# Mutating a minibinder against a HicA-like toxin

The target was the HicA-like toxin of the HicAB toxin-antitoxin system.

Target sequence: MSKFEKLLLKVLSGKSDKNLSISDLKTLLTQLGFQDRGGAGSHTIYKRDEIPEMINIQSTKDGKAKPYQVKQIREIIIYYKLSKQ

Starting binder sequence: HPELAKIVFKVMGPPAKAYESDDGEALYTYKSGDIYIQVFVDEIEMIAEVFVFRGDEQIYLKTTDKKKLEEILRLAKRASEGDEEALEELKKLQ

Folding the sequences together gives this model.
């Protein structure tokens, strides 16, 4: 399995939400076709055409993603069927 | 129980999406017309962040004050209903 496929499965599983890095989530979003539209301060906004939701990734002191961010990303992947390949 | 979420729900009504975790953090989203709103709350640290997006425009406000949160949310709700003055007031609060 590719690094992308392993990361995608970790997110979809819902069992790793407290143990995912912000760097990995940013990589996943880019590979799912979200574009970094910039942001302010510690925030990075990811957007993809035809997906109305915007994903806000806030940097953290320990580099770990916030669990609610992982949950939002998972629900977007499932709803828009972004995991199909 | 969740004090910030109660303020958000009182002012904004039911969210289009809610993403809640067991550590007191949550994200509530609202969409109306060309306005997209994200409200993040942290019930442990008592922090709220409000994002208002319109096209390429982004407004970001952060507060630890419940009365200020309510003021920001009432402006955001008015902006989502087409009130351009409310949107400009939000920009001034940044």
């Amino acid at each position: 399995m590719s690094k992308f496929e392993k990361l995608l499965l970790k997110v979809l599983s819902g069992k790793s939400d407290k143990n995912l890095s912000i760097s990995d989530l940013k990589t996943l979003l880019t590979q799912l076709g979200f574009q970094d539209r910039g942001g302010a301060g510690s925030h990075t906004i990811y957007k993809r055409d035809e997906i109305p939701e915007m994903i806000n990734i806030q940097s953290t002191k320990d580099g770990k993603a916030k669990p609610y961010q992982v949950k939002q990303i998972r629900e977007i992947i499932i709803y828009y069927k972004l995991s199909k390949q | 129980h969740p004090e910030l979420a109660k303020i958000v729900f009182k002012v904004m009504g039911p969210p289009a999406k809610a993403y809640e975790s067991d550590d007191g953090e949550a994200l509530y989203t609202y969409k109306s017309g060309d306005i997209y709103i994200q409200v993040f709350v942290d019930e442990i640290e008592m922090i709220a962040e409000v994002f208002v997006f319109r096209g390429d425009e982004q407004i970001y406000l952060k507060t630890t004050d419940k009365k200020k949160l309510e003021e920001i949310l009432r402006l955001a709700k008015r902006a989502s209903e087409g009130d351009e003055e409310a949107l400009e007031e939000l920009k001034k609060l940044q």

Every structure and binding outcome here was predicted from a model of the interface, not measured.

## Round 1: Histidine in place of Asp22

Histidine replaced the binder's Asp22, a loop residue that formed a salt bridge with target Lys18. Predicted affinity was about the same, so the starting design remained the parent sequence. His22 made no lasting contact, suggesting that the bridge contributed little.

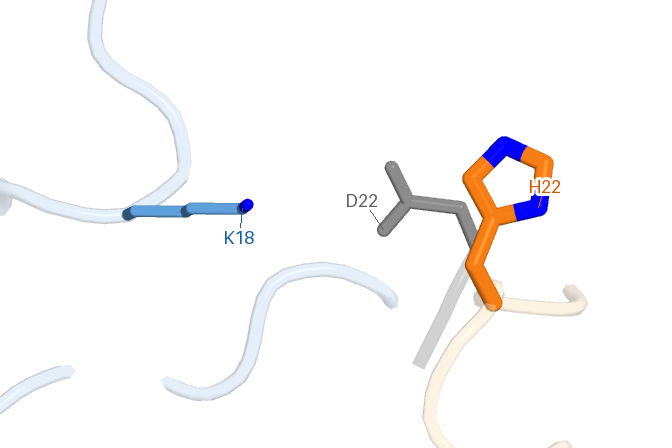
Histidine (new, orange) in place of Asp22 (old, gray), with target Lys18 (blue). Only one of the repeated predictions is pictured each time, with dashes for its possible hydrogen bonds; the text follows the consensus of the predictions, so the two can differ.

## Round 2: Arginine in place of Tyr60

Tyr60, on the binder's fifth strand, lay against target His43 before becoming arginine. The variant was about as likely to bind, by the model, and was not kept. Arg60 rested on target Ala40 instead, perhaps trading one modest contact for another.

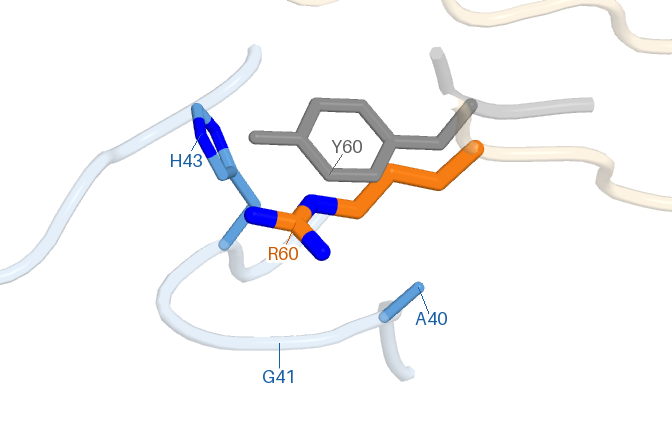
Arginine in place of Tyr60, with target Ala40, Gly41 and His43.

## Round 3: Isoleucine in place of Phe40

On the binder's third strand, isoleucine replaced Phe40, which leaned on target Tyr68. Predicted affinity increased greatly, and this became the parent sequence.

Ile40 only grazed target His43, Asn56 and Tyr68. However, binder Tyr19 now met target Tyr68 and hydrogen-bonded to target Glu75, which also gained a salt bridge from binder Lys17. Removing the bulky ring may have let the surrounding surfaces fit together better.

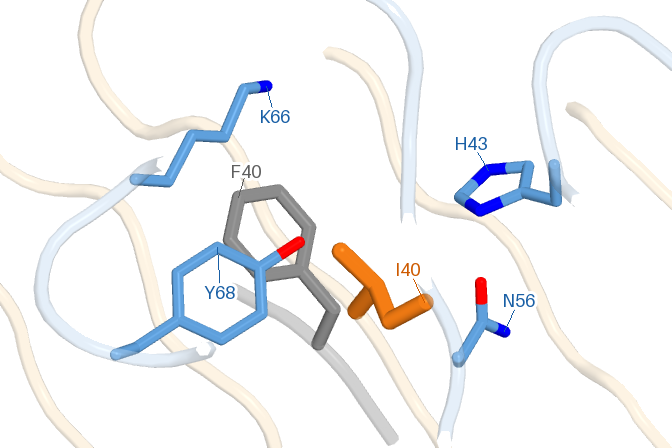
Isoleucine in place of Phe40, with target His43, Asn56 and Tyr68.

## Round 4: Threonine in place of Tyr19, methionine in place of Ser21

Both mutations fell on the binder's first strand. Tyr19 had covered the target helix at Tyr68, Lys71, Gln72 and Glu75, while Ser21 touched target Pro67 and hydrogen-bonded to the Tyr68 backbone. The result was expected to be a much weaker binder and was dropped.

Thr19 retained only target Lys71 and the Glu75 bond. Met21 touched more of the helix but lost the backbone bond. Losing the broad aromatic ring was a plausible cause, though the effects were not separated.

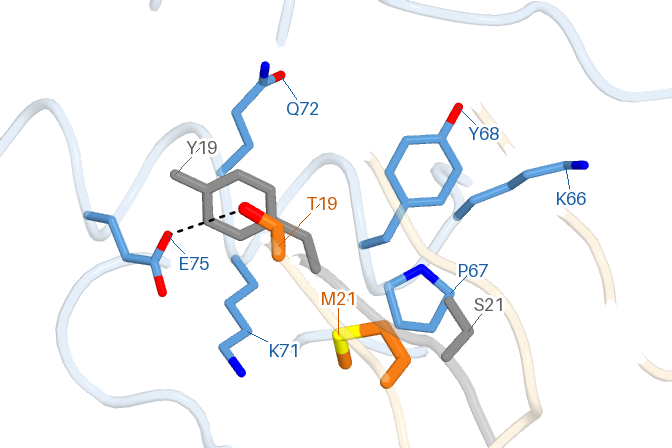
Threonine in place of Tyr19 and methionine in place of Ser21, with target Pro67, Tyr68, Lys71 and Glu75.

## Round 5: Alanine in place of Gln38, tyrosine in place of Gln58

The binder's Gln38, on the third strand, hydrogen-bonded to target Asn56 and the Met54 backbone. Its Gln58, on the fifth, only brushed the target. With both mutated, predicted affinity decreased, and the parent sequence stood.

Ala38 made no lasting contact, while Tyr58 reached target Ala40 and the Gly39 backbone. Those gains may not have repaid the lost hydrogen bonds.

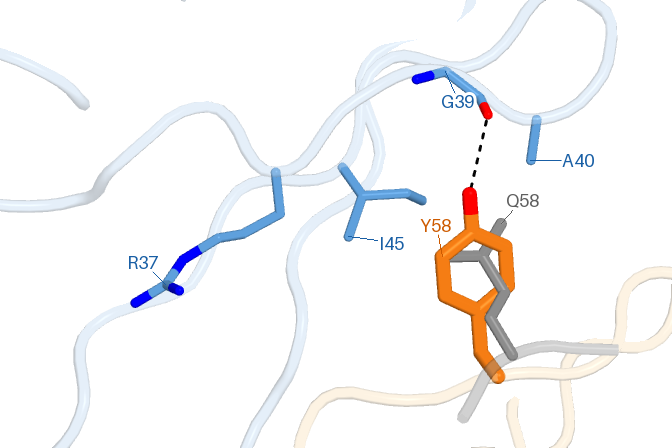
Tyrosine in place of binder Gln58, with target Arg37, Gly39, Ala40 and Ile45.

## Round 6: Glutamate in place of Asp56

Asp56, in a binder loop, hydrogen-bonded through its backbone to target Arg37. Glutamate left predicted affinity essentially unchanged and was not adopted. The bond persisted, presumably because it did not depend on side-chain length.

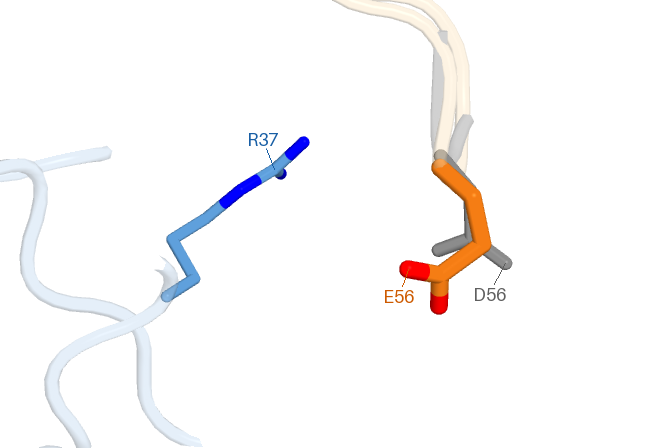
Glutamate in place of Asp56, with target Arg37.

## Round 7: Valine in place of Leu27

Valine replaced Leu27, which sat on the binder's second strand against target Tyr68. By the model, this variant was far less likely to bind, and leucine stayed.

Val27 still touched Tyr68, but the contacts that binder Lys17 and Tyr19 had gained in round 3 disappeared. The shorter side chain may have supported the target helix less snugly.

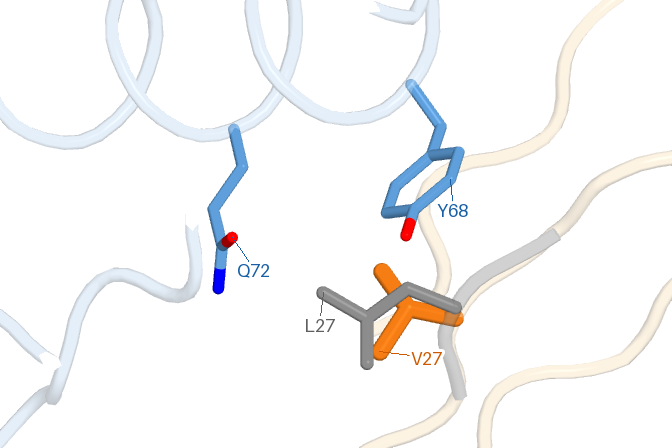
Valine in place of Leu27, with target Tyr68 and Gln72.

## Round 8: Glutamate in place of Gln38

Binder Gln38, bonded to target Met54 and Asn56, became the similarly shaped glutamate. A weaker binder was expected, so the mutation was set aside.

Glu38 held Asn56 but lost the Met54 backbone, and the round 3 gains again vanished. An amide can donate a hydrogen bond to a backbone carbonyl and a carboxylate cannot, which probably mattered here.

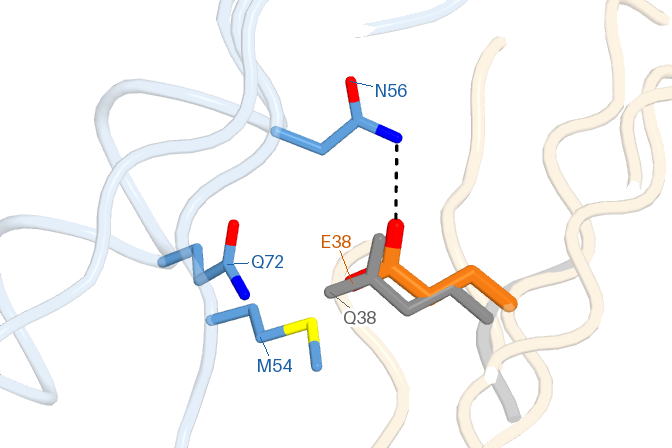
Glutamate in place of Gln38, with target Met54, Asn56 and Gln72.

## Round 9: Asparagine in place of Tyr19

Asparagine replaced binder Tyr19, whose ring lay along the target helix. Predicted affinity fell, and tyrosine was retained.

Asn19 still touched target Lys71 and Gln72 and bonded to Glu75, but no longer reached Tyr68. As in round 4, a small polar residue seemed able to supply the hydrogen bond but not the ring's coverage.

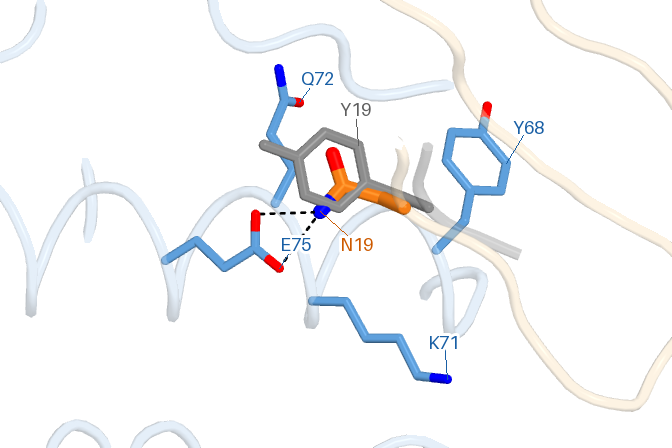
Asparagine in place of Tyr19, with target Tyr68, Lys71, Gln72 and Glu75.

## Round 10: Methionine in place of Phe53

Phe53, on the binder's fourth strand, covered target Ile45 and Met54. Methionine there made the design less likely to bind, by the model, and was discarded.

Met53 reached only Met54, and binder Phe51 also lost target Ile45. A flexible chain apparently filled this hydrophobic patch less well than a flat ring.

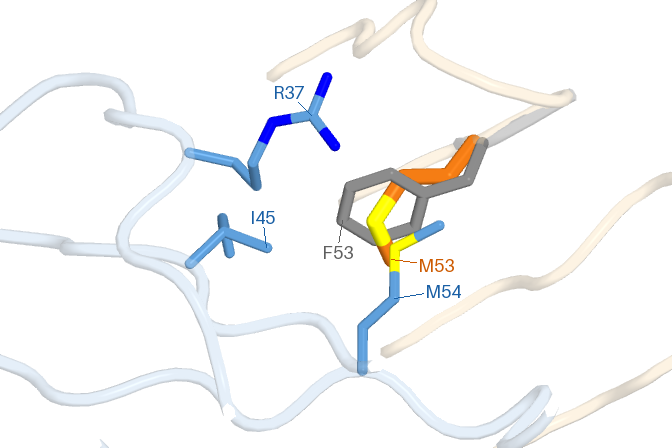
Methionine in place of Phe53, with target Arg37, Ile45 and Met54.

## Round 11: Isoleucine in place of Tyr36, tyrosine in place of Phe51

On the binder's third strand, Tyr36 lay over target Glu53 and Met54. On its fourth, Phe51 met target Ala40, His43 and Ile45. Mutating both decreased predicted affinity sharply, and neither change was kept.

Ile36 merely skimmed target Pro52. Tyr51 hydrogen-bonded to target His43 and touched Asn56, but left Ala40 and Ile45. Lost hydrophobic contact at either position could have been responsible.

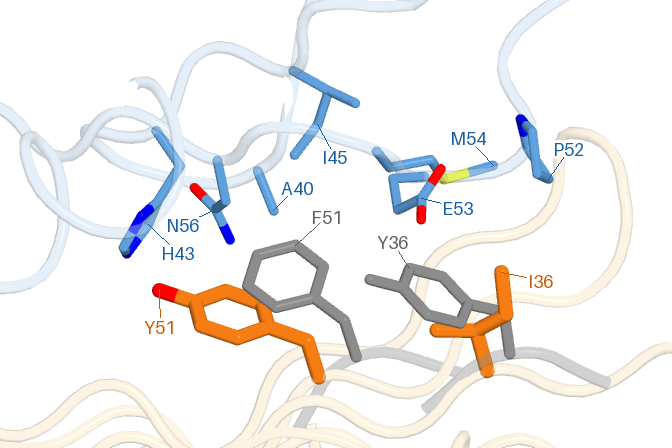
Isoleucine in place of Tyr36 and tyrosine in place of Phe51, with target His43, Ile45, Glu53 and Met54.

## Round 12: Tryptophan in place of Ala16, leucine in place of Lys31

Ala16, on the binder's first strand, had no lasting target contact, and Lys31, on its second, scarcely reached target Pro52. The double mutant was expected to be a stronger binder and became the parent sequence.

Trp16 lay against target Glu53 and Leu31 against Pro52, while binder Lys17 switched its salt bridge from target Glu75 to Glu53. Covering this target loop probably helped, though neither mutation was tested alone. Binder Tyr19 lost its round 3 gains here too, so that loss alone seemed insufficient to explain earlier declines.

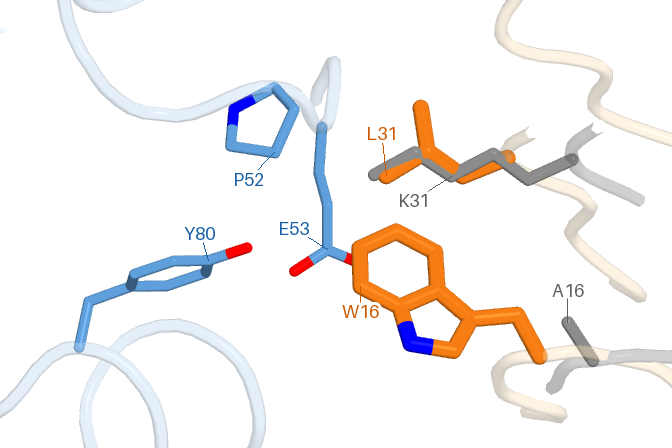
Tryptophan in place of Ala16 and leucine in place of Lys31, with target Pro52, Glu53 and Tyr80.

## Round 13: Valine in place of Ala76

Valine replaced Ala76, which sat in the binder's second helix without engaging the target. Predicted affinity hardly moved, and alanine stayed. Val76 was likewise out of contact, the likely reason.

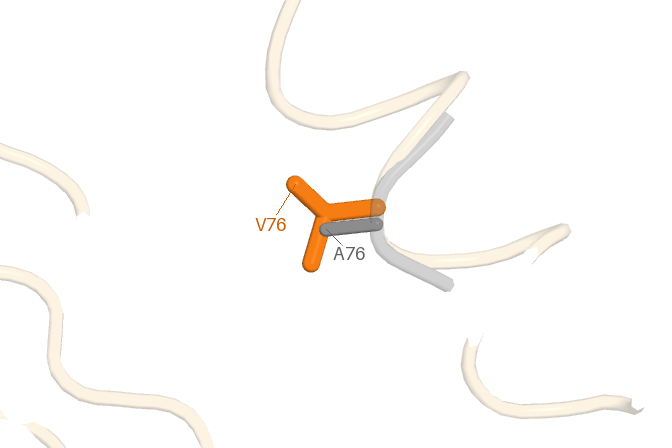
Valine in place of Ala76, with no target residue near enough to draw.

## Round 14: Phenylalanine in place of Lys17

Lys17, on the binder's first strand, lay against target Glu53 and paired with its charge. With phenylalanine, predicted affinity decreased, so the parent sequence was unchanged. Phe17 only brushed target Glu53 and Tyr79, apparently too little to replace the salt bridge.

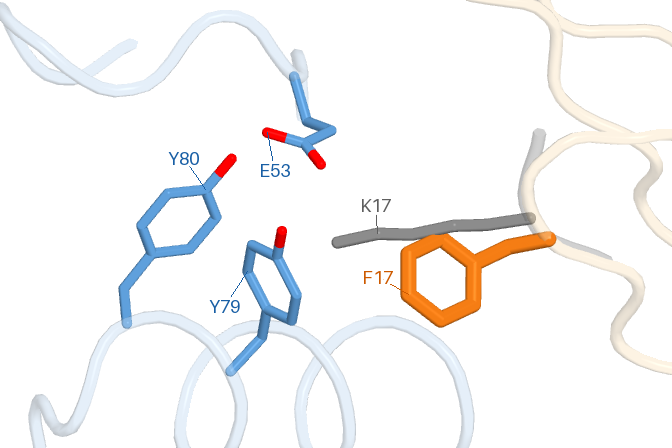
Phenylalanine in place of Lys17, with target Glu53, Tyr79 and Tyr80.

## Round 15: Asparagine in place of Gln38

Binder Gln38, still bonded to target Asn56 and the Met54 backbone, was shortened to asparagine. This design was more likely to bind, by the model, and became the parent sequence.

Asn38 preserved both bonds. Binder Trp16, Ile40 and Phe51 gained contact with target Pro52, Asn56 and Ala40, respectively, although some other contacts lapsed. The shorter amide may have allowed a closer fit with the same chemistry.

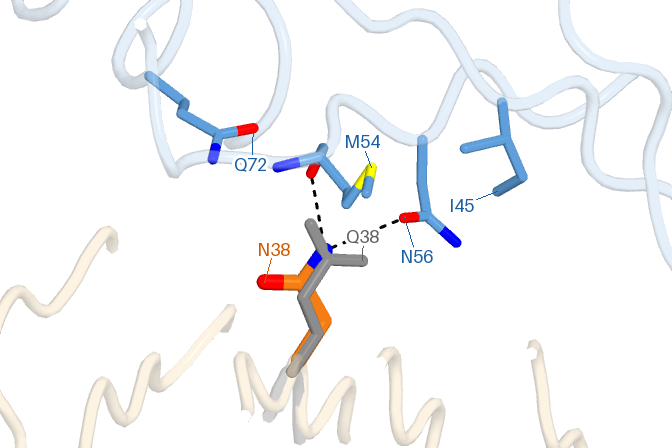
Asparagine in place of Gln38, with target Ile45, Met54 and Asn56.

## Round 16: Aspartate in place of Glu49

Glu49, on the binder's fourth strand, touched and hydrogen-bonded to target His43. The aspartate variant was expected to bind about equally well and was not carried forward. Asp49 hardly reached target His43 and Gln58, suggesting that the bond was dispensable.

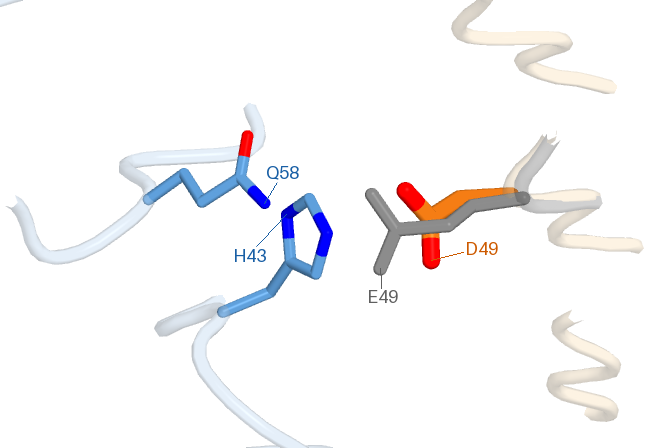
Aspartate in place of Glu49, with target His43 and Gln58.

## Round 17: Alanine in place of Glu25, isoleucine in place of Gln58

Glu25, on the binder's second strand, formed a salt bridge with target Lys66 and touched Tyr68. Binder Gln58 made only glancing contacts. Predicted affinity held roughly level with both replaced, and the parent sequence stood.

Ala25 kept Tyr68 but lost the bridge, and Ile58 remained marginal. Either that bridge mattered little, or a new one between binder Asp56 and target Arg37 may have compensated.

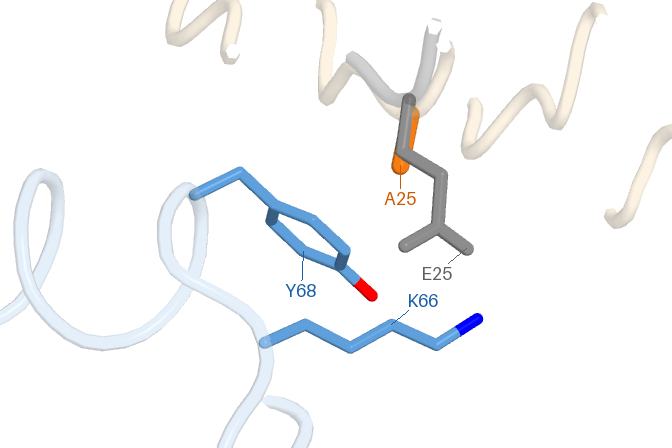
Alanine in place of Glu25, with target Lys66 and Tyr68.

## Round 18: Glutamine in place of Ser21, isoleucine in place of Phe53

Binder Ser21 by now only skimmed the target helix, while binder Phe53 still covered target Ile45 and Met54. Replacing both gave what was expected to be a far weaker binder, which was dropped.

Gln21 engaged target Pro67 and Tyr68, but Ile53 lost target Ile45, and binder Asn38 lost its hydrogen bonds. Disruption around the hydrophobic patch probably outweighed the added contacts.

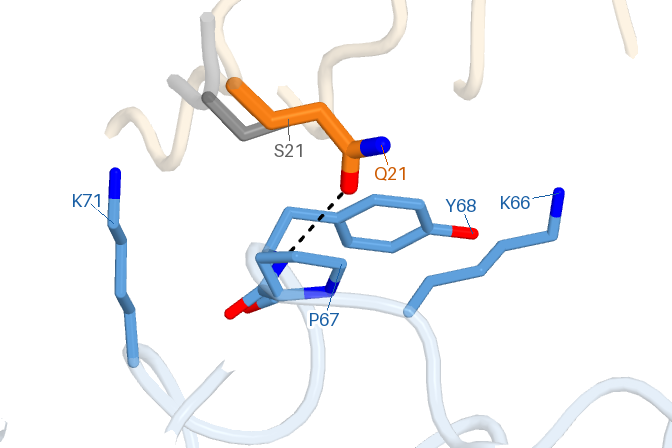
Glutamine in place of Ser21, with target Lys66, Pro67, Tyr68 and Lys71.

## Round 19: Alanine in place of Asp23, isoleucine in place of Phe53

Isoleucine again replaced binder Phe53 over target Ile45 and Met54, while alanine replaced Asp23, a binder loop residue grazing target Pro67. Predicted affinity decreased, and neither mutation was retained.

Ala23 made no lasting contact, Ile53 again missed Ile45, and binder Asn38 lost its bond to Met54. Together with round 10, this pointed to the missing ring, though isoleucine was never tested alone.

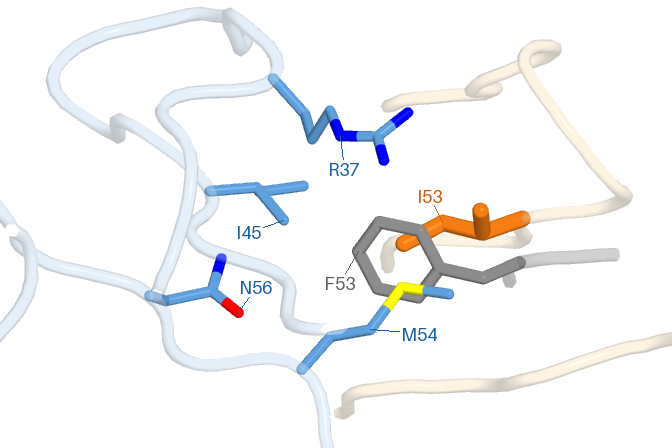
Isoleucine in place of Phe53, with target Arg37, Ile45, Met54 and Asn56.

## The final design and what the target wants

The best design came from round 15 and carried Trp16, Leu31, Asn38 and Ile40. It was expected to be a much stronger binder than the start.

Final binder sequence: HPELAKIVFKVMGPPWKAYESDDGEALYTYLSGDIYINVIVDEIEMIAEVFVFRGDEQIYLKTTDKKKLEEILRLAKRASEGDEEALEELKKLQ

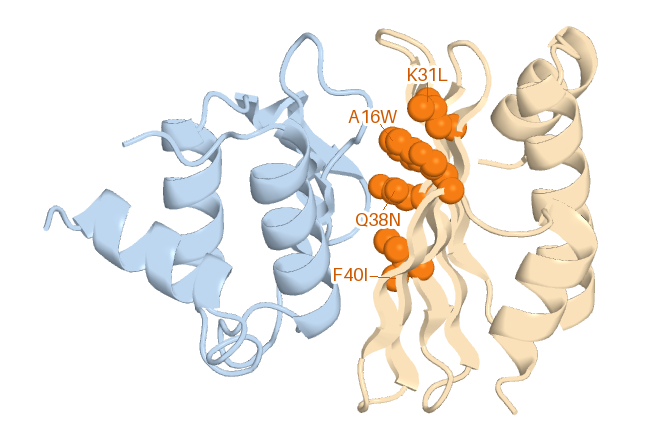
The final complex, with the target pale blue, the binder pale orange and side chains that differ from the start as orange spheres.

Against the target helix bearing Tyr68, the predictions favored a binder with a broad aromatic tyrosine at 19, leucine over valine at 27, and isoleucine over bulkier phenylalanine at 40. Around target Ile45, Met54 and Asn56, they favored a phenylalanine ring at binder position 53 and a short, neutral amide at 38. At target Pro52 and Glu53, they preferred a positive charge at binder position 17 and the hydrophobic pair Trp16 and Leu31. Binder Tyr36 and Phe51, changed only together, were best left in place.

The changes to avoid, by the model, were removing the rings at binder positions 19 and 53, shortening Leu27, putting an acid at 38 and trading Lys17 for an aromatic residue. The polar contacts of binder Asp22, Glu25 and Glu49 appeared more negotiable, as did the side chains at 56, 60 and 76.